User: A tryptophan in a loop just before the catalytic cysteines marks this site on thioredoxin from Pseudomonadota. How does my 73-residue minibinder sit against it?

Target: MSEHNAVKTVSDASFESDVLQASQPVLLDFWAQWCAPCKQIAPILEELAQTYQGVQIAKINVEQHPATAARFGVRGIPTLILFKNGAVVEQIVGAPSKAKLEAFLEQHLSL

Starting binder: SPFYYDSELSEEERDAFIAELIEAELEYYEEAKEEVLNSDDFDEKRLKEIEEEEKEFLKYYRRFMRRVRRRMQ

This is the structural model for those sequences.
Amino acid sequence: MSEHNAVKTVSDASFESDVLQASQPVLLDFWAQWCAPCKQIAPILEELAQTYQGVQIAKINVEQHPATAARFGVRGIPTLILFKNGAVVEQIVGAPSKAKLEAFLEQHLSL
Amino acid sequence: SPFYYDSELSEEERDAFIAELIEAELEYYEEAKEEVLNSDDFDEKRLKEIEEEEKEFLKYYRRFMRRVRRRMQ
């Protein structure tokens, strides 16, 4: 049984508290049920959530919660945005490989 | 701030936003099928999977468009 968090579900209403006010970096996945490439990366994100303790991996459904996606100018899904200390650090548009996601996290979580 | 957008969306604004994402998803299916068809190692199983996913997506697309049309009446 894993002690690591699963991918956390975020809504437009919880975005401020769950993401911008979070005490650790948040990698936020913008997705929809009808999005095939979103489904390709979902299992990768679940695995990374169990592996990396220095980041909270989260997801927000853009059909149910479109205001956050619009606020950050999301024009295609999946889009992954890394937030640190309430600010956007970097983003990935499209469905990256696991290796690209791992390199991305290692680059931005290292001190 | 360049990262702020109206925190509430009208139904019209929501539909316009979702429509842009739907267009990107249509492009995904065309590109994914072309990639398989142009591959040296033709993967018939992968092509069938993409076509089934596209079929399910098109059901959503038609339902979305009906909803948009009803709102405009």
């Amino acid at each position: 049984m894993s002690e690591h968090n699963a991918v956390k579900t975020v809504s437009d209403a919880s975005f401020e508290s769950d993401v911008l006010q979070a005490s650790q970096p948040v990698l936020l996945d913008f997705w929809a049920q009808w999005c095939a490439p979103c489904k390709q990366i979902a299992p990768i994100l679940e695995e990374l959530a169990q592996t990396y303790q220095g980041v909270q991996i989260a997801k927000i459904n853009v059909e149910q919660h479109p205001a956050t996606a619009a606020r950050f100018g999301v024009r295609g899904i999946p889009t992954l945005i890394l937030f640190k200390n309430g600010a956007v650090v970097e983003q990935i548009v499209g469905a990256p490989s696991k290796a690209k996601l791992e390199a991305f996290l290692e680059q931005h979580l290292s001190l | 701030s360049p990262f702020y957008y109206d925190s509430e969306l009208s139904e019209e604004e929501r539909d316009a936003f979702i429509a842009e994402l739907i267009e990107a998803e249509l492009e995904y299916y065309e590109e994914a099928k072309e990639e398989v068809l142009n591959s040296d190692d033709f993967d018939e199983k992968r092509l069938k999977e993409i076509e089934e996913e596209e079929k399910e997506f098109l059901k959503y697309y038609r339902r979305f468009m009906r909803r948009v049309r009803r709102r405009m009446q």

Expert: Both binder helices meet that tryptophan, the target's W34. The first helix supplies most of the interface, and the loop before it lies near the target's P66 and A70. All structures and outcomes here are computed, not measured, so real binding may differ.

User: What do L21→F and E25→D do together?

Expert: Both sit in the first helix. Binder L21 nestles among the target's W34, V62, R75 and G76, while E25 touches target W34 and C35 and hydrogen-bonds to the backbone of A36. The pair is predicted to be strongly deleterious. No reliable binding arrangement emerges. The ring may be too bulky or the aspartate too short, but their effects cannot be separated.

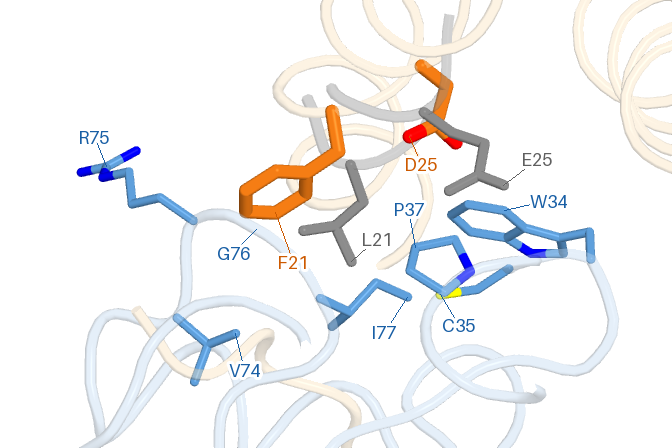
L21→F and E25→D overlaid on the earlier pose near target W34, C35 and R75, with old side chains gray, new ones orange and target residues blue. Here and below, any dashes link polar atoms that lie close in one sampled model; the text counts only contacts that most of the models share.

User: What about R14→Q?

Expert: Binder R14, early in the first helix, rests on target P66 and hydrogen-bonds to the backbone of E63. Predicted binding is greatly reduced, and the variant cannot be placed with confidence. Glutamine may lack the reach or positive charge that suits this spot.

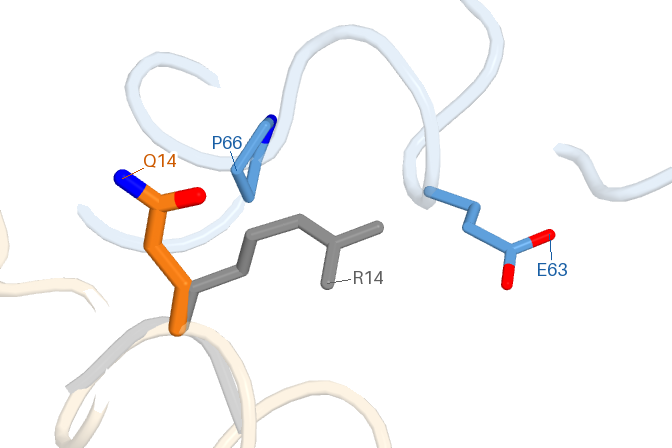
R14→Q beside target E63 and P66.

User: And F17→W with Y60→M?

Expert: In the first helix, F17 covers the target's P66, A69 and A70. In the second, Y60 touches target W34 and E63, hydrogen-bonding to the latter. Together the edits are predicted to be very harmful, so the starting design remains the running best. The pose is uncertain; crowding at position 17 or loss of the tyrosine's hydrogen bond could contribute.

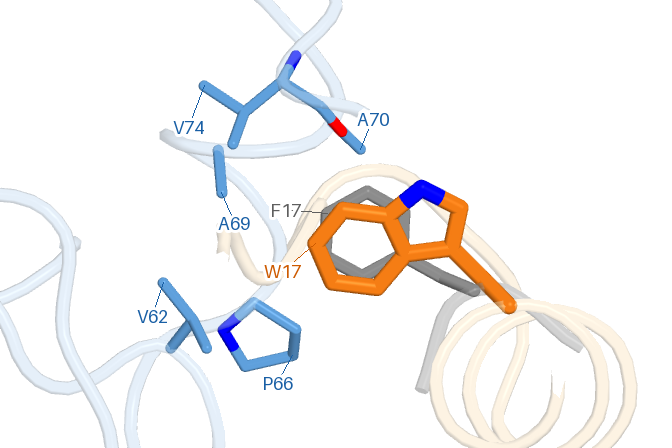
F17→W overlaid on the earlier pose near target P66, A69 and A70.

User: How does E20→M fare?

Expert: Binder E20, in the first helix, forms a salt bridge with target R75. The edit is predicted to be beneficial, and this variant becomes the running best. Methionine lies against the same arginine. An exposed salt bridge often gains little over contact with water, so covering the arginine's hydrocarbon stem may be worth more.

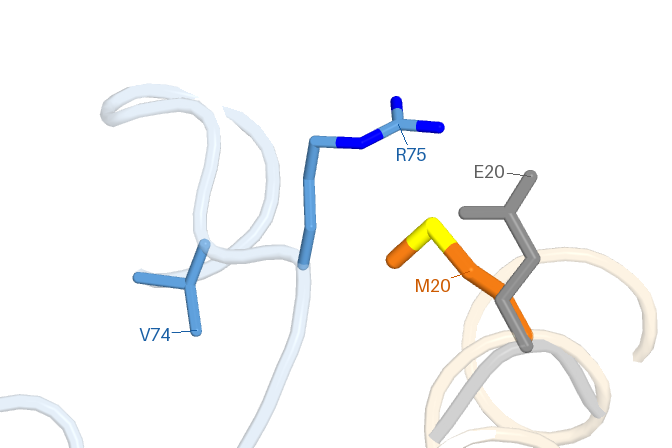
E20→M beside target V74 and R75.

User: Suppose D6→Y and Y29→F are added.

Expert: D6, in the binder's loop, has no stable contact, and Y29, in the first helix, only grazes target W34 and A36. Predicted binding is improved, and both edits carry forward. Y6 reaches the target's D12 and A13, and binder F29 and E53 settle against target A36, although binder Y5 leaves target R71. Extra packing at either end of the interface may help, but neither edit can be credited alone.

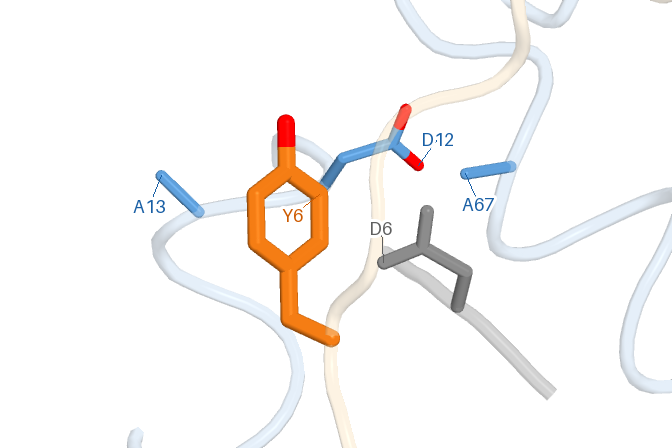
D6→Y near target D12, A13 and A67, with the old binder overlaid on the new pose.

User: What does F17→W do by itself?

Expert: In the running best, F17 touches the target's P66, A69, A70 and V74. This edit is predicted to be highly deleterious. Tryptophan trades A70 for V62 and hydrogen-bonds to the backbone of V74. Meanwhile, binder Y6 moves from target D12 and A13 to R71, and binder L9 loses target A67. The larger ring seems to disturb how the neighboring loop sits, at a cost the new bond does not repay.

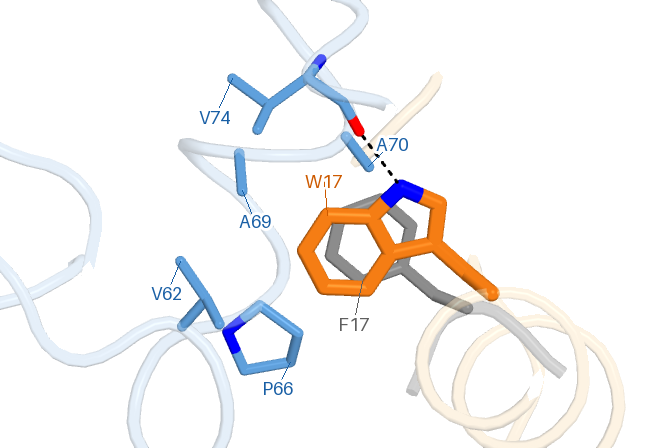
F17→W among target V62, P66, A69, A70 and V74.

User: What happens with F57→V?

Expert: F57 extends from the binder's second helix onto target W34. Predicted binding is sharply reduced. Valine scarcely reaches the tryptophan, the hydrogen bonds from binder R14 to target E63 and from binder Y28 to target Q40 disappear, and binder F29 leaves target A36. Such scattered losses suggest that the phenyl ring helps seat the whole binder.

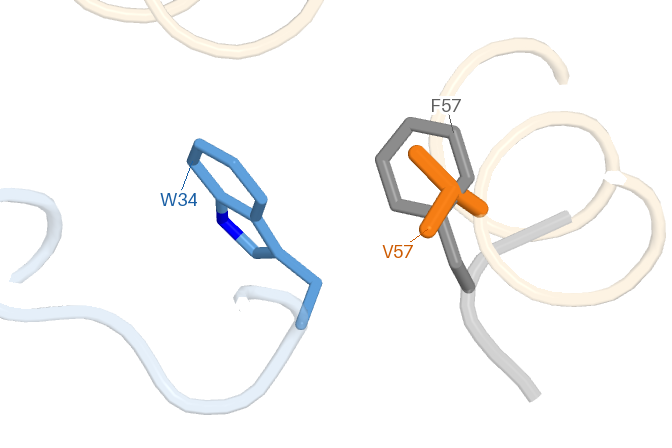
F57→V beside target W34.

User: And I18→V combined with F57→V?

Expert: I18, in the first helix, lightly brushes target V62 and E63, while F57 leans on target W34. This variant is also predicted to be very harmful. V18 contacts E63, but V57 hardly meets W34, binder R14 loses its hydrogen bond, and the binder's loop loses target A13 and A70. F57→V could account for the outcome alone, leaving the effect of I18→V unclear.

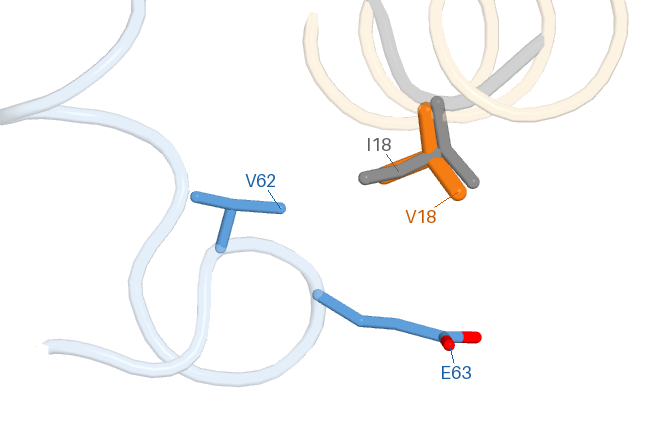
I18→V beside target V62 and E63.

User: How about R14→H?

Expert: Binder R14 still holds the backbone of target E63 and lies against P66. Histidine is predicted to be deleterious. It keeps both interactions, and only the contact between binder Y6 and target A13 goes, so the contacts explain little. As with glutamine, arginine's length or charge may be missed.

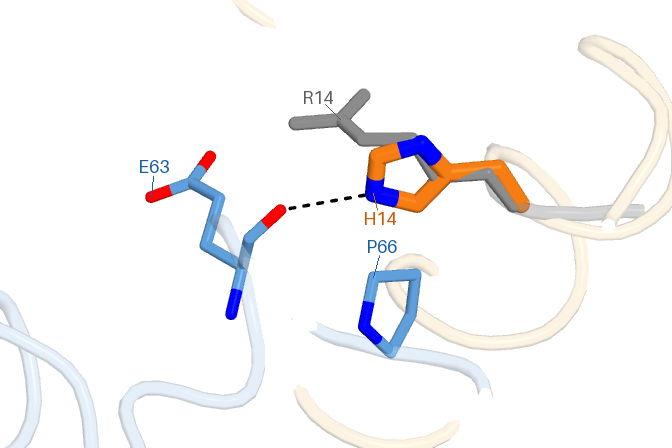
R14→H beside target E63 and P66.

User: What does F57→Y do?

Expert: The edit adds a hydroxyl to the binder ring that rests on target W34. Predicted binding is greatly reduced. Tyrosine still meets W34, while binder Y6 loses target D12 and A13. The cause is not evident from these contacts, though a polar hydroxyl may be hard to accommodate in a snug, nonpolar space.

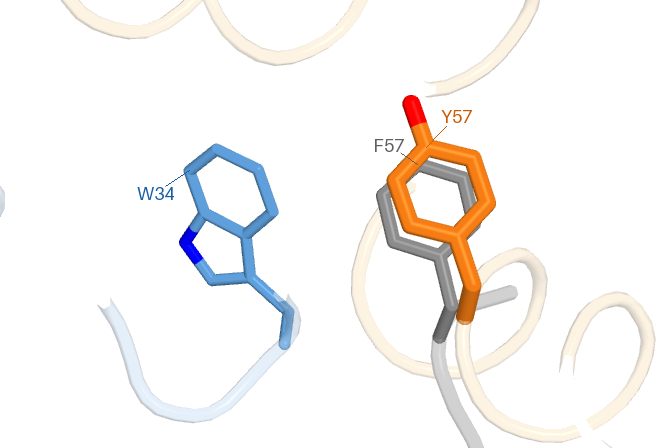
F57→Y beside target W34.

User: And F17→L?

Expert: Binder F17 spans the target's P66, A69, A70 and V74. Leucine is predicted to be helpful, and it joins the running best. It touches only P66, and binder Y6 loses target A13, but binder I18 now sits firmly against target V62. A smaller side chain may let the helix settle better, which would also fit tryptophan's poor showing. Touching more of the target is not always an advantage.

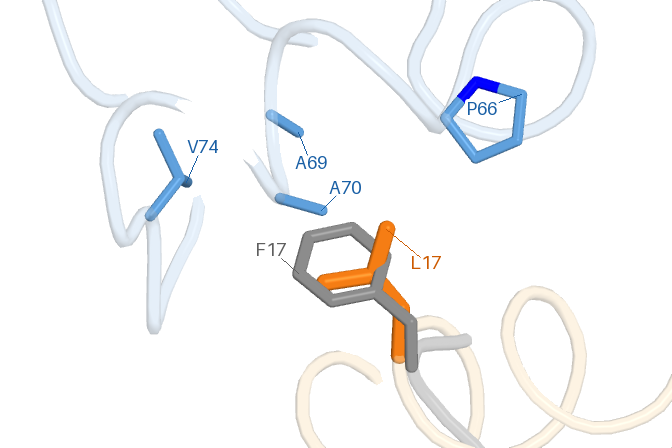
F17→L near target P66, A69, A70 and V74.

User: What about Y6→H with L9→W?

Expert: Both are in the binder's loop, where Y6 now just skims target D12 and L9 lies across target P66, A67 and A70. The pair is predicted to be harmful. H6 brushes A67, and W9 keeps leucine's partners. The added bulk finds no new partner and may fit less well, although either edit could be responsible.

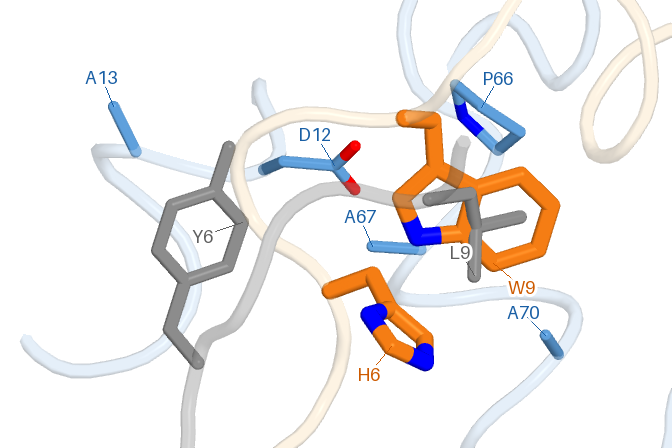
Y6→H and L9→W near target D12, A13, P66, A67 and A70.

User: How does E25→V fare?

Expert: Binder E25 lies along target W34 and C35 and accepts a hydrogen bond from the backbone of A36. Predicted binding is reduced. Valine keeps the packing but cannot make the bond. Binder L21 also loses target W34, while binder Y60 gains a hydrogen bond to it. Target A36 begins a helix, where exposed backbone amides welcome a negative charge, which probably favors glutamate.

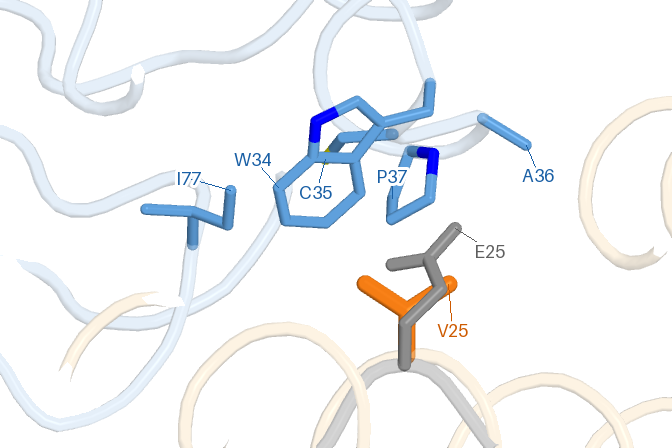
E25→V near target W34, C35, A36 and P37.

User: Suppose L17→F comes with E25→Q.

Expert: Binder L17 touches target P66, and E25 has its contacts with target W34, C35 and A36. The combination is predicted to be strongly deleterious. F17 regains its broader footprint, but binder I18 loses target V62 and binder L9 loses target A70. Q25 keeps the packing without the bond to A36. Undoing a helpful edit probably costs something, and removing the charge may add to it.

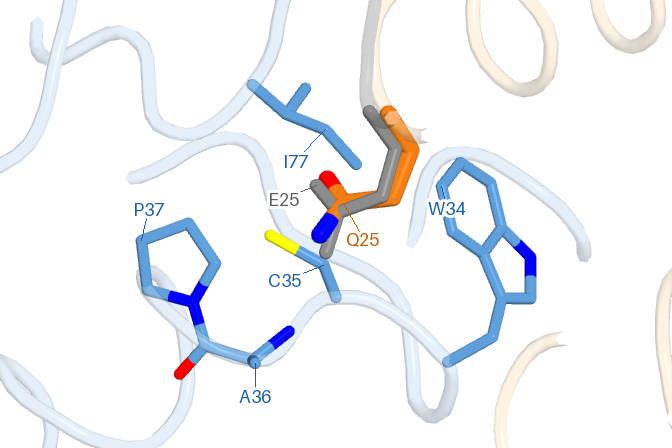
E25→Q near target W34, C35, A36 and P37.

User: What happens with E51→L?

Expert: E51, in the binder's second helix, has no lasting contact with the target. Predicted binding is essentially unchanged, and the edit is not kept. Leucine finds no partner either, presumably because the position lies outside the interface.

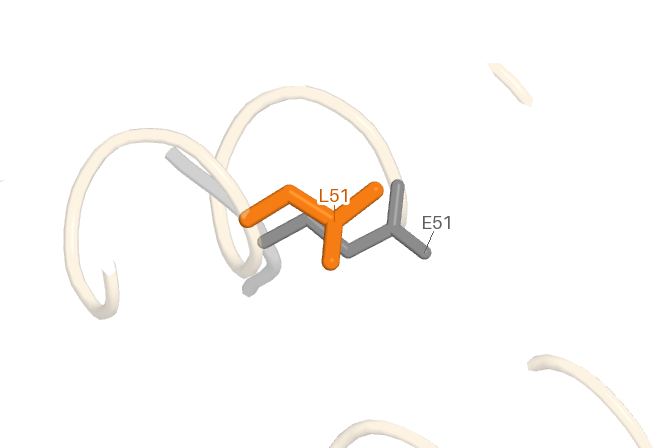
E51→L, with no target residue near enough to be drawn.

User: And E8→K?

Expert: E8 sits in the binder's loop without consistently touching the target. The charge reversal is predicted to be neutral, so the running best stays as it is. Lysine also stays clear of the target, suggesting that charge matters little here.

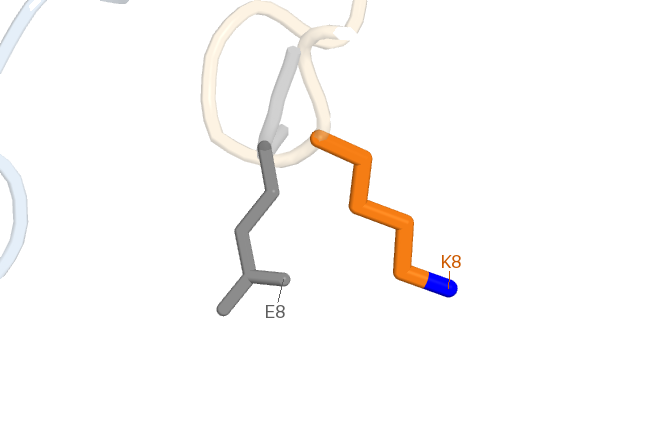
E8→K, with no target residue near enough to be drawn.

User: What do Y28→I and F57→L do together?

Expert: Y28, in the first helix, rests on target P37 and hydrogen-bonds to Q40, while binder F57 meets target W34. This variant is predicted to be harmful. I28 loses steady contact, though L57 still touches W34. Binder E25 shifts from target C35 and A36 to P37, and binder F29 leaves A36. The tyrosine may anchor this end of the helix, but the edit at position 57 could share the blame.

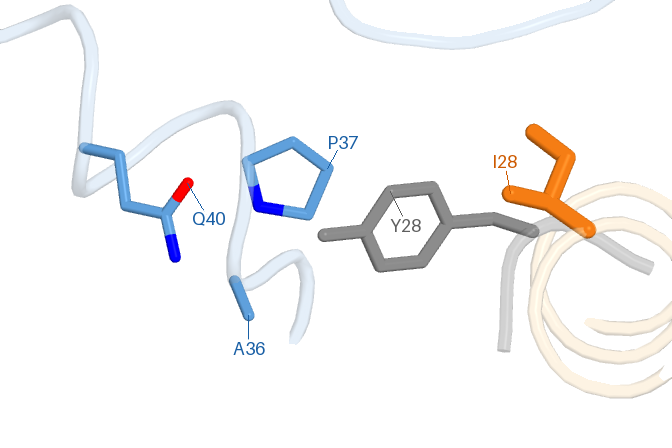
Y28→I near target A36, P37 and Q40.

User: Which design is best overall, and what does this target want?

Expert: The best carries D6→Y, F17→L, E20→M and Y29→F. Its predicted binding is greatly improved over the start, and its interface is modelled with confidence.

Final binder: SPFYYYSELSEEERDALIAMLIEAELEYFEEAKEEVLNSDDFDEKRLKEIEEEEKEFLKYYRRFMRRVRRRMQ

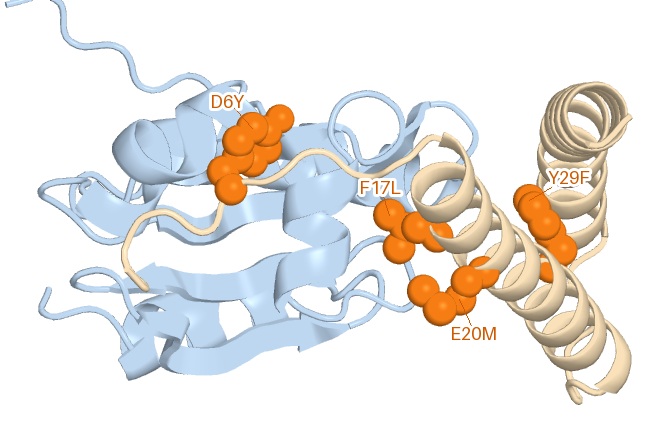
The whole final complex, with the target pale blue, the binder pale orange and side chains that differ from the start as orange spheres.

The predictions favor a largely hydrophobic cradle for target W34, formed by binder L21, I22, F57 and Y60, with phenylalanine preferred to valine or tyrosine at 57. On either side, they favor long, charged side chains that bond to the target's backbone: binder R14 to E63, and binder E25 to A36. Binder Y28 and Y60 add hydrogen bonds to target Q40 and E63, though neither is edited alone.

Against target P66, leucine suits binder position 17 better than a large ring, and against target R75, methionine suits position 20 better than glutamate. Binder Y6 and F29 are supported only as a pair. The predictions argue against enlarging position 17, shrinking F57 or giving it a hydroxyl, and swapping R14 or E25 for shorter or uncharged residues.